Mutating a minibinder against an Fe/B12 periplasmic-binding domain-containing protein

The target is a bacterial Fe/B12 periplasmic-binding domain-containing protein.

Target sequence: MAAGDLQGRRQVHRAPATRIISLLPSATEIVYALGLEDRLVGISHSCDYPPSVSDRPRLSRPRYNIAGLSSGEIDAAVRAALRDHGSVYEIDVAAINALNPDLVLTQGICDVCAVPESQVIESFGAGIRVLSLDAHDMAAIFRSICDVGRATGVDERAERLIANLRRRIDAVREQVEGRPRPRVLALEWLDPPYVPGHWVPELIGIAGGDLVAGTARRPSYRMEWSDLRALQPDVVLIMPCGFNLAETRREAARYDEPLRMLGGRQQLLDASSYFSRSGPRIVDGLEILASTIFPS

Starting binder sequence: MSSSRKAVIELNPFESGDSDLVRVRLDPDSREAVYFIIPKEDVDDPNVFMRTVIEKMSRFFGISEEEARELLR

Modelled complex:
């Protein structure tokens, strides 16, 4: 037990970050939710929300074009890219250096440090501050908001954002309290089929569903279609990771037969916006889940 | 026995071409890290290595070298 931090550690201050690079969509959404968009100097190729984010230079690009590919084709292409190149995207180190950032937000510390050293060192001769926002549950998502608030000097804004998100979560809990809990099957991928992990099982539980496959705080995992059919769900949520609603509709059409054989009331969801990103819009996702599971 | 968490230094936490990197986390549970490039001539002698890391930490965090040294104890 320590009553507090070491005196020396409590006095170590970094100036609030003022030139932020965000290498993942959820970090970009946190930056905007905290009112820090004027500090955002660069984004990844995947950052698309809010739409005004597109004014920033994109500092990465995918090694392959996945537009129009089925979930099975995407899975195969990603595996091939990792096997052949060790990564699924390229980072523009020269552009990063030219932006002179004082904070890089990433998923996994290694993503930034895989760039050529000679180009990085000259820009980061005084060091480079990296904040990893790997979130595997709802608690870690809220911690990410806190961590960004601390790194940027807007702790009070982060606290207010979190308090608002918690109130909205509590409102959903009250809305569904006492109601029968439908058996919910959620699919985070269709070929092969994956059941949900991380924060999605937490969201479904709060939304009043009885999740029949998938484990909170654990990775999503594959199941066979025959095993999924045996679960006999009341509601099936079709929410392929990274897909918007239009993409989900097309994907569901491609796998119509195995989906129909699951039974239940089937619902297409926009996972890209609300369930695939570890940022504040997961609470919008929660509200969508509650009205999806309990339609009025 | 330690009454608080200590900073963690990792030499070359991943392969990075021809350069030598040091990753510094002020708290082993921290999601934040600072990366420094260490001159190759400074890597082989532990005393030179530690002095270089302490100097870079001092400059980056705006603290004295004594304070940086204490973080690493």
């Amino acid at each position: 037990m320590a009553a507090g931090d070491l005196q020396g550690r409590r006095q170590v201050h970094r100036a609030p970050a003022t030139r932020i690079i965000s290498l993942l969509p959820s970090a970009t959404e946190i930056v905007y939710a905290l009112g820090l968009e004027d500090r955002l100097v660069g984004i990844s190729h995947s950052c698309d929300y809010p739409p005004s984010v597109s004014d920033r230079p994109r500092l990465s690009r995918p090694r392959y074009n996945i537009a129009g590919l089925s979930s099975g084709e995407i899975d195969a292409a990603v595996r091939a890219a990792l096997r052949d190149h060790g990564s699924v995207y390229e980072i523009d180190v020269a552009a990063i250096n030219a932006l002179n950032p004082d904070l890089v937000l990433t998923q996994g510390i290694c993503d930034v440090c895989a760039v050529p050293e000679s180009q990085v060192i000259e820009s980061f001769g005084a060091g480079i501050r990296v904040l990893s926002l790997d979130a595997h549950d709802m608690a870690a998502i809220f911690r990410s908001i806190c961590d960004v608030g601390r790194a940027t000097g807007v702790d009070e804004r982060a606290e207010r954002l979190i308090a608002n998100l918690r109130r909205r979560i509590d409102a959903v809990r009250e809305q569904v309290e006492g109601r029968p809990r439908p058996r919910v099957l959620a699919l985070e991928w269709l070929d092969p089929p994956y059941v949900p992990g991380h924060w999605v099982p937490e969201l479904i539980g709060i939304a009043g569903g009885d999740l029949v496959a998938g484990t909170a705080r654990r990775p999503s995992y594959r199941m066979e279609w025959s095993d999924l059919r045996a679960l006999q769900p009341d509601v099936v949520l079709i929410m392929p990771c990274g897909f918007n609603l239009a993409e989900t509709r097309r994907e569901a059409a491609r796998y119509d037969e195995p989906l129909r054989m699951l039974g239940g009331r089937q619902q297409l969801l926009d996972a890209s916006s609300y369930f695939s990103r570890s940022g504040p819009r997961i609470v919008d996702g929660l509200e969508i889940l509650a009205s999806t599971i309990f339609p009025s | 026995m330690s009454s608080s968490r200590k900073a963690v230094i990792e030499l070359n936490p991943f392969e990075s071409g021809d350069s030598d990197l040091v990753r510094v986390r002020l708290d082993p549970d921290s999601r934040e890290a600072v990366y420094f490039i260490i001159p190759k001539e400074d890597v082989d002698d532990p005393n030179v290595f530690m002095r270089t890391v302490i100097e870079k930490m001092s400059r980056f965090f705006g603290i004295s070298e004594e304070e940086a040294r204490e973080l690493l104890r």

All structures and outcomes here are computed predictions, and none has been tested by experiment.

1. With the starting binder as the parent sequence, would S19P+R31L be a gain or a loss for binding? Result: A predicted loss. Binder loop residue Arg31 forms a salt bridge with target Asp147 and hydrogen-bonds to target Ser144 and nearby backbone, while binder Ser19 has no lasting contact. The mutant cannot be placed reliably on the target. Leucine lacks arginine's polar groups, a plausible cause, but the proline may also contribute.

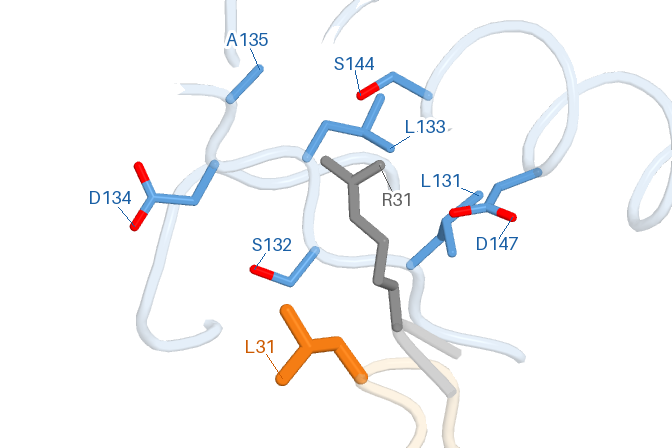
R31L is shown with the old side chain gray, the new one orange, and target residues including Ser132, Ser144 and Asp147 blue. These views use one predicted model apiece and draw its polar contacts as dashes; the text goes by what most predictions agree on, which may be fewer bonds.

2. What happens to binding in the I37K variant? Result: It likely goes up. Ile37, on the binder's third strand, only grazes target Ile121. Lys37 lies against target Glu122 and Gly125, hydrogen-bonding to the backbone of the first and pairing backbones with the second. The pose shifts, and binder Asp18 also meets target Glu122. A long side chain with a hydrogen-bond donor seems to suit this exposed backbone. I37K joins the parent sequence.

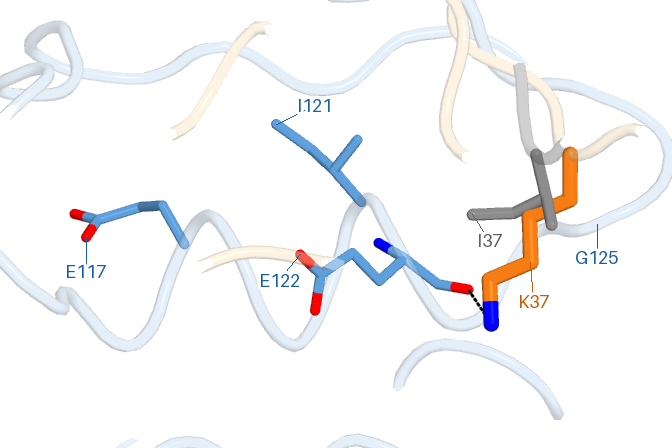
I37K is shown with target Ile121, Glu122 and Gly125.

3. If I introduce E15V, does binding go down? Result: Yes, it is predicted to drop sharply. Binder loop residue Glu15 rests against target Asp111, whereas valine finds no lasting partner. The pose shifts, binder Phe14 leaves target Ile109 and Ile121, and binder Asp18 loses its hydrogen bond to target Glu122. Branched valine may reshape the loop that positions these neighbors.

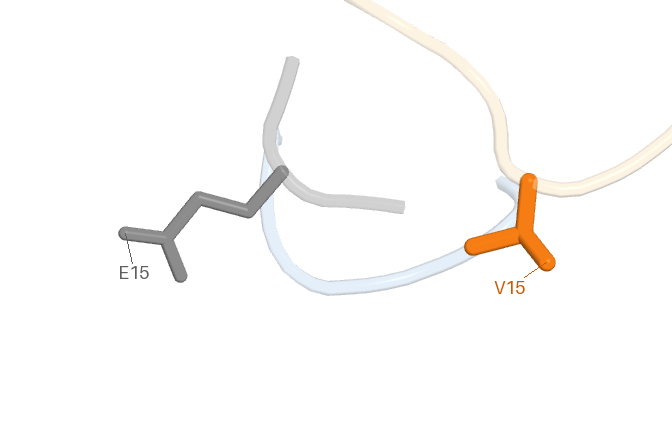
E15V is shown with the old binder laid onto the new pose.

4. Would S30D+R31H be a gain or a loss for binding? Result: Neither one, by prediction, so the parent sequence stays. In this binder loop, Asp30 gains a salt bridge to target Arg150 where serine had no stable contact. Binder His31 keeps the backbone pairing with target Ser132 but loses arginine's bonds to target Asp134, Ser144 and Asp147. The gain and the losses may cancel.

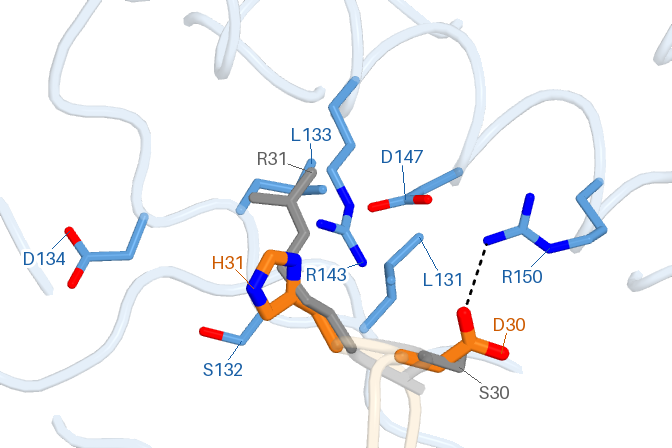
S30D+R31H is shown with target Ser132, Asp147 and Arg150.

5. What happens to binding in the R31Y variant? Result: It likely goes down. Binder Tyr31 still pairs backbones with target Ser132 and leans on target Arg143, but the salt bridge to target Asp147 and the hydrogen bonds to target Asp134 and Ser144 disappear. This single mutation suggests that aromatic packing cannot replace arginine's polar network.

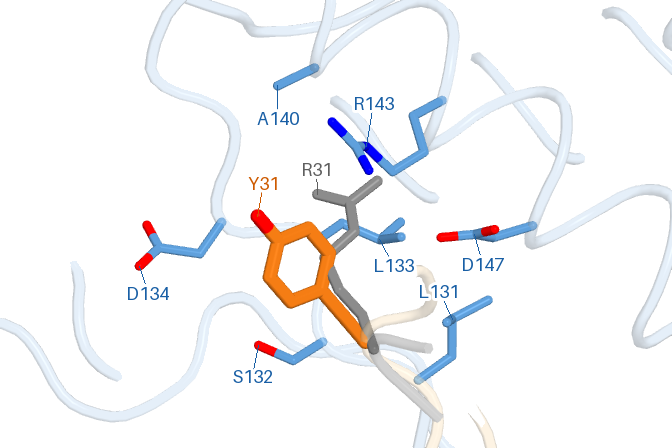
R31Y is shown with target Ser132, Arg143 and Asp147.

6. If I introduce S30D+E67D, does binding go down? Result: No, it is predicted to go up. Binder position 30, previously unengaged, forms a salt bridge with target Arg14, this time with binder Arg31 still present. Position 67, in the binder's third helix, has no lasting contact before or after. The salt bridge is the likelier explanation, although neither mutation is tested alone. Both join the parent sequence.

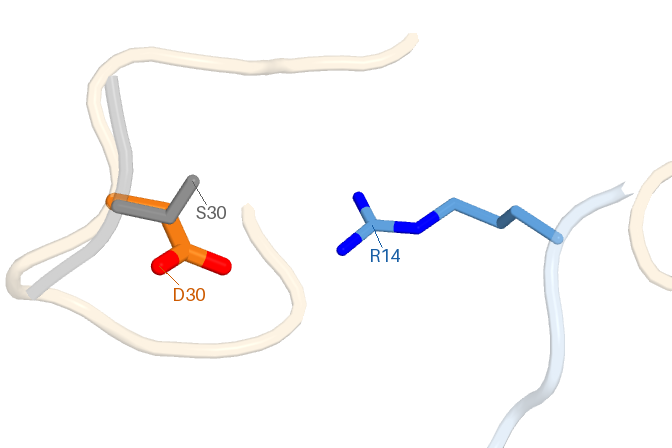
S30D is shown with target Arg14.

7. Would E32W be a gain or a loss for binding? Result: A large predicted loss. Glu32, on the binder's third strand, forms salt bridges with target Arg14 and Arg129. With tryptophan, no dependable binding arrangement emerges. A bulky, neutral ring is presumably a poor substitute for an acid between two positive charges.

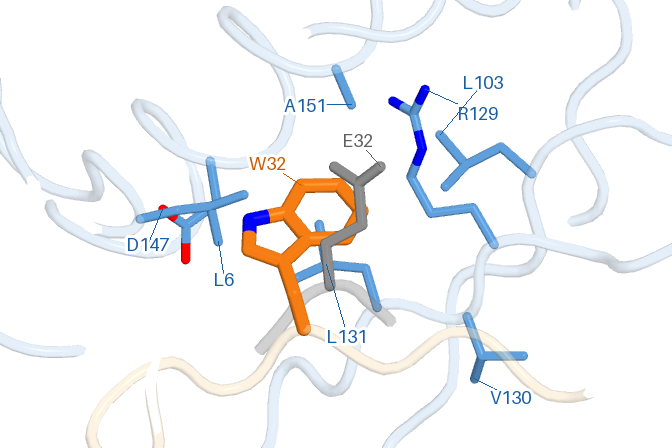
E32W is shown with target Arg129, Val130 and Leu131.

8. What happens to binding in the D18K+L21F variant? Result: It likely goes down. Binder loop residue Asp18 makes a backbone hydrogen bond with target Glu122 despite their like charges, and lysine loses contact even though its charge looks more suitable. On the binder's second strand, Leu21 touches target Ile121 and Glu122, whereas Phe21 meets target Phe124. Binder Lys37 also lets go of target Gly125. Either mutation could be responsible.

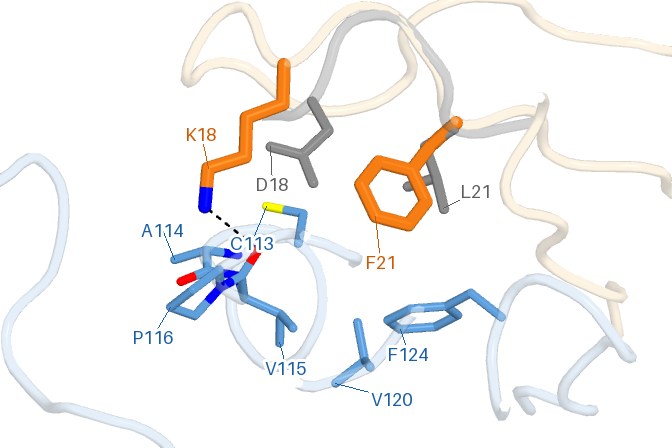
D18K+L21F is shown with target Pro116, Val120 and Phe124, with the old binder laid onto the new pose.

9. If I introduce V34I+F60L, does binding go down? Result: No, it is predicted to rise substantially. On the binder's third strand, Ile34 sits against target Arg129, which valine only brushes. In the binder's second helix, Leu60 keeps phenylalanine's contact with target Gly127 but gives up target Arg129. Binder Lys56 and Phe61 gain hydrogen bonds to the backbone of target Ala126 and Ala15, respectively. Redistributing hydrophobic bulk may allow a closer fit, though the credit cannot be divided. Both mutations join the parent sequence.

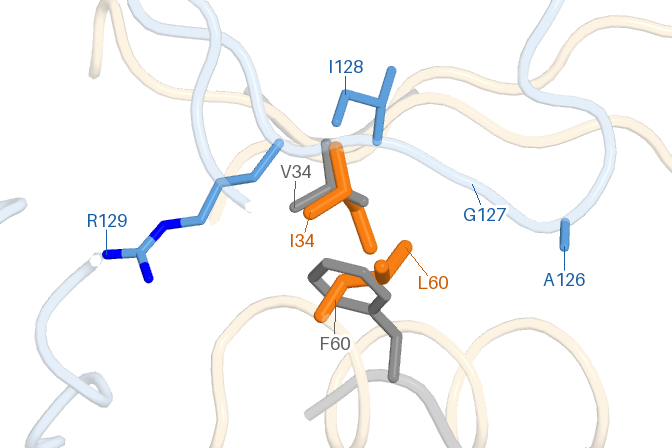
V34I+F60L is shown with target Ala126, Gly127 and Arg129.

10. Would R31S+K37S be a gain or a loss for binding? Result: A predicted loss. Binder Ser31 retains only the backbone pairing with target Ser132. Binder Ser37 just skims target Gly125, without lysine's hydrogen bonds to that residue and target Glu122. Serine is polar but appears too short at both sites, though their separate costs are unknown.

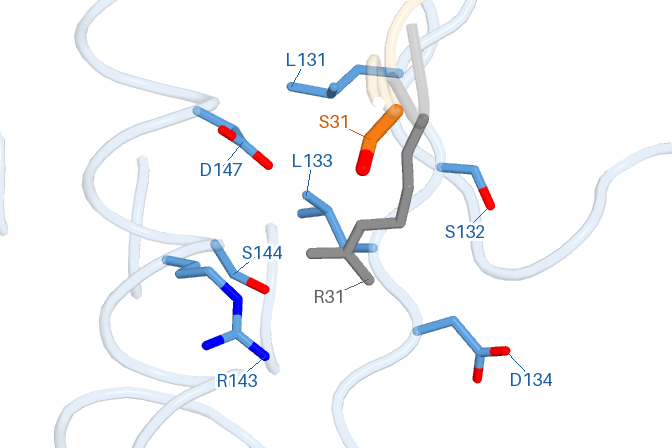
R31S is shown with target Ser132, Ser144 and Asp147.

11. What happens to binding in the K56E+S64Y variant? Result: It likely goes down. Lys56, in the binder's second helix, hydrogen-bonds to the backbone of target Ala126, which glutamate hardly reaches. Binder loop position 64 goes from no stable contact to a glancing one with target Arg10, and binder Lys37 loses its hydrogen bonds. Glutamate's inability to donate a hydrogen bond may matter, but the tyrosine cannot be ruled out.

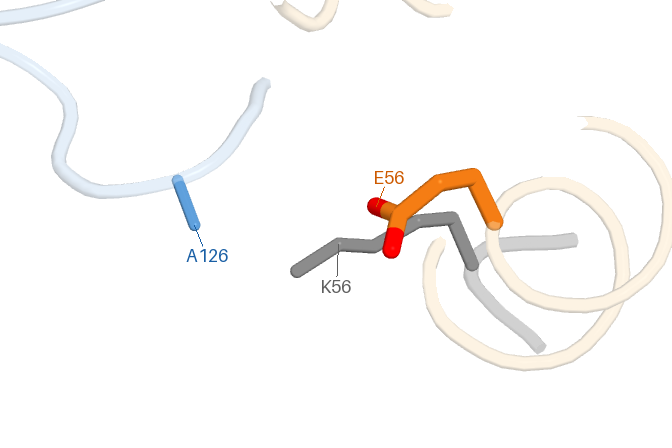
K56E is shown with target Ala126.

12. If I introduce I63N, does binding go down? Result: Yes, it is expected to drop. Binder loop residue Ile63 nestles against target Val12. Asparagine trades this for a hydrogen bond to the backbone of target His13. Elsewhere, binder Phe14 leaves target Ser118 and binder Lys37 loses its bond to target Glu122. The hydrophobic contact seems worth more than the polar one.

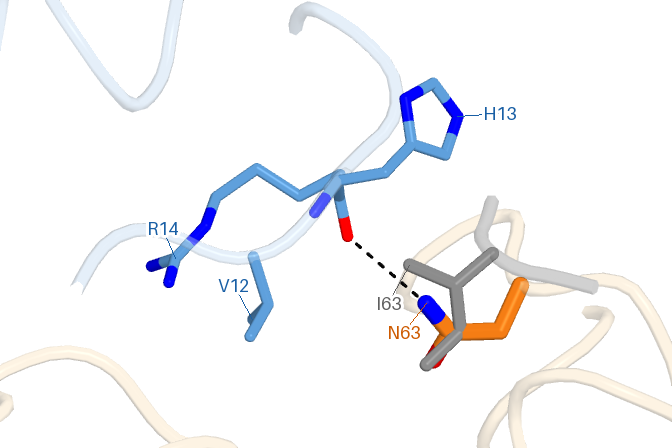
I63N is shown with target Val12, His13 and Arg14.

13. Would E66Q be a gain or a loss for binding? Result: Neither one, as modelled. Position 66, in the binder's third helix, has no persistent target contact as glutamate or glutamine, so its charge probably matters little. The mutation is not kept.

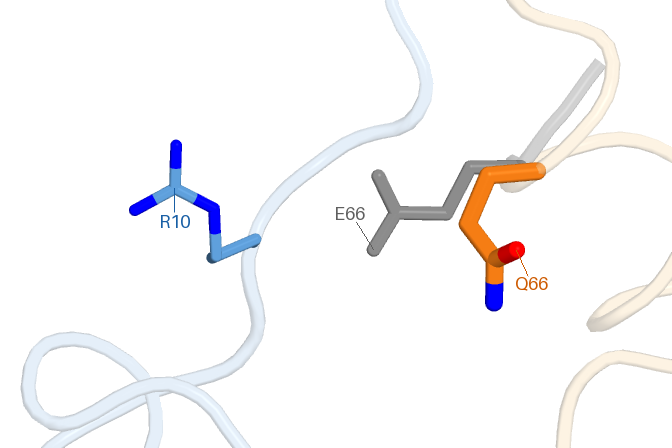
E66Q is shown with target Arg10.

14. What happens to binding in the S3E variant? Result: It likely stays put. Neither serine nor glutamate in the binder's N-terminal loop engages the target consistently, so the added charge apparently finds no partner. The parent sequence is unchanged.

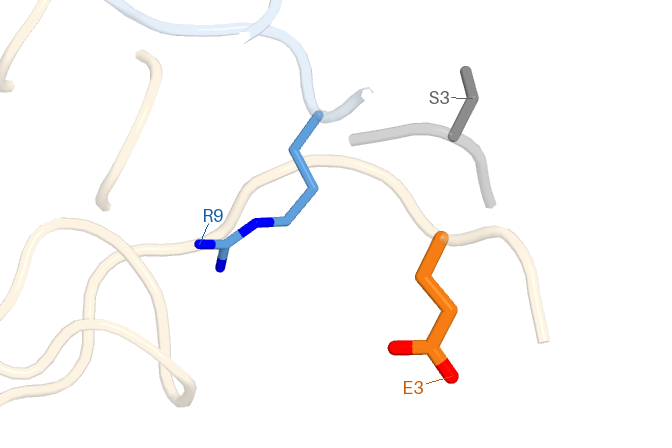
S3E is shown with target Arg9.

15. If I introduce D30Y+L71F, does binding go down? Result: Yes, it is predicted to drop. In the parent sequence, binder Asp30 forms salt bridges with target Arg14 and Arg150; tyrosine loses both and only grazes the latter. Position 71, in the binder's third helix, touches target Val12 as either leucine or phenylalanine. Losing the acid is the more evident cause, though it is not isolated.

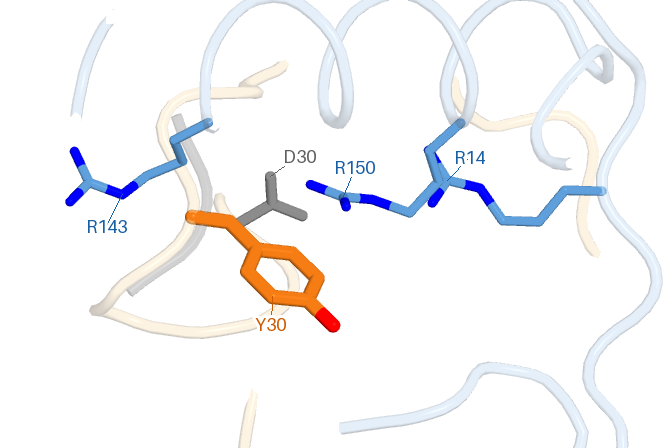
D30Y is shown with target Arg14, Arg143 and Arg150.

16. Would R5N+D29W be a gain or a loss for binding? Result: A large predicted loss. Both sites lie in binder loops. Asn5 removes a positive charge near target Arg9, and Trp29 presses against target Val12 and Arg14 where aspartate had no lasting contact. The pose shifts and some new contacts form, but binder Phe14 leaves target Ser118 and Ile121, and binder Leu26 leaves target Arg14. The large ring may displace the binder, although either mutation could contribute.

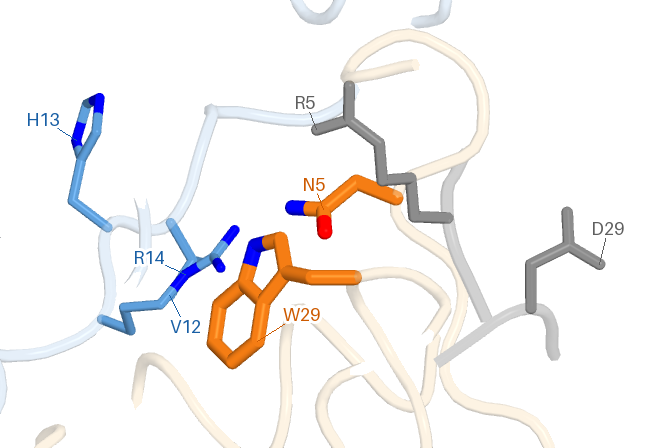
R5N+D29W is shown with target Val12, His13 and Arg14, with the old binder laid onto the new pose.

The best design overall is design 9, which carries S30D+V34I+I37K+F60L+E67D and is predicted to bind far better than the starting binder.

Final sequence: MSSSRKAVIELNPFESGDSDLVRVRLDPDDREAIYFKIPKEDVDDPNVFMRTVIEKMSRLFGISEEDARELLR

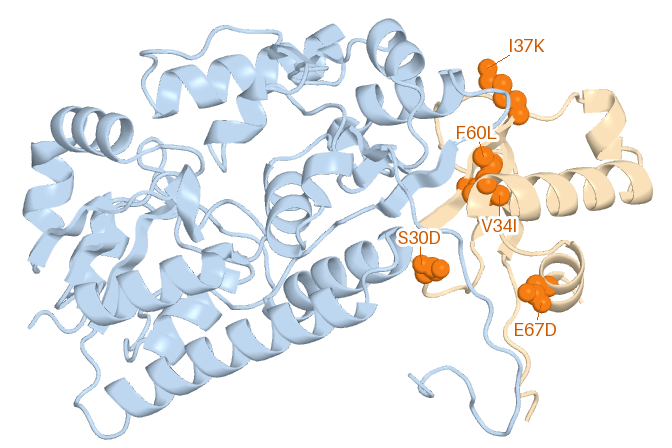
The final complex is shown with the target pale blue, the binder pale orange, and the side chains that differ from the start as orange spheres.

The predictions favor a binder whose residues 31, 33 and 35 pair backbones with target Ser132, Val130 and Ile128. Around this pairing they favor matched charges: acids at binder positions 30 and 32 for target Arg14, Arg129 and Arg150, and arginine at binder position 31 for target Asp147 and Ser144. Lysines at binder positions 37 and 56 supply long hydrogen-bond donors for the target backbone at Glu122 and Ala126.

They also favor well-sized hydrophobic side chains: binder Ile34 and Leu60 together beside target Arg129 and Gly127, binder Ile63 against target Val12, and binder Phe14 against target Ile109 and Ile121. They argue against trading salt bridges for aromatic rings, shortening the basic side chains, making binder position 63 polar, or disturbing the binder loop from Phe14 to Asp18. Changing the charge at binder position 3 or 66 makes little predicted difference.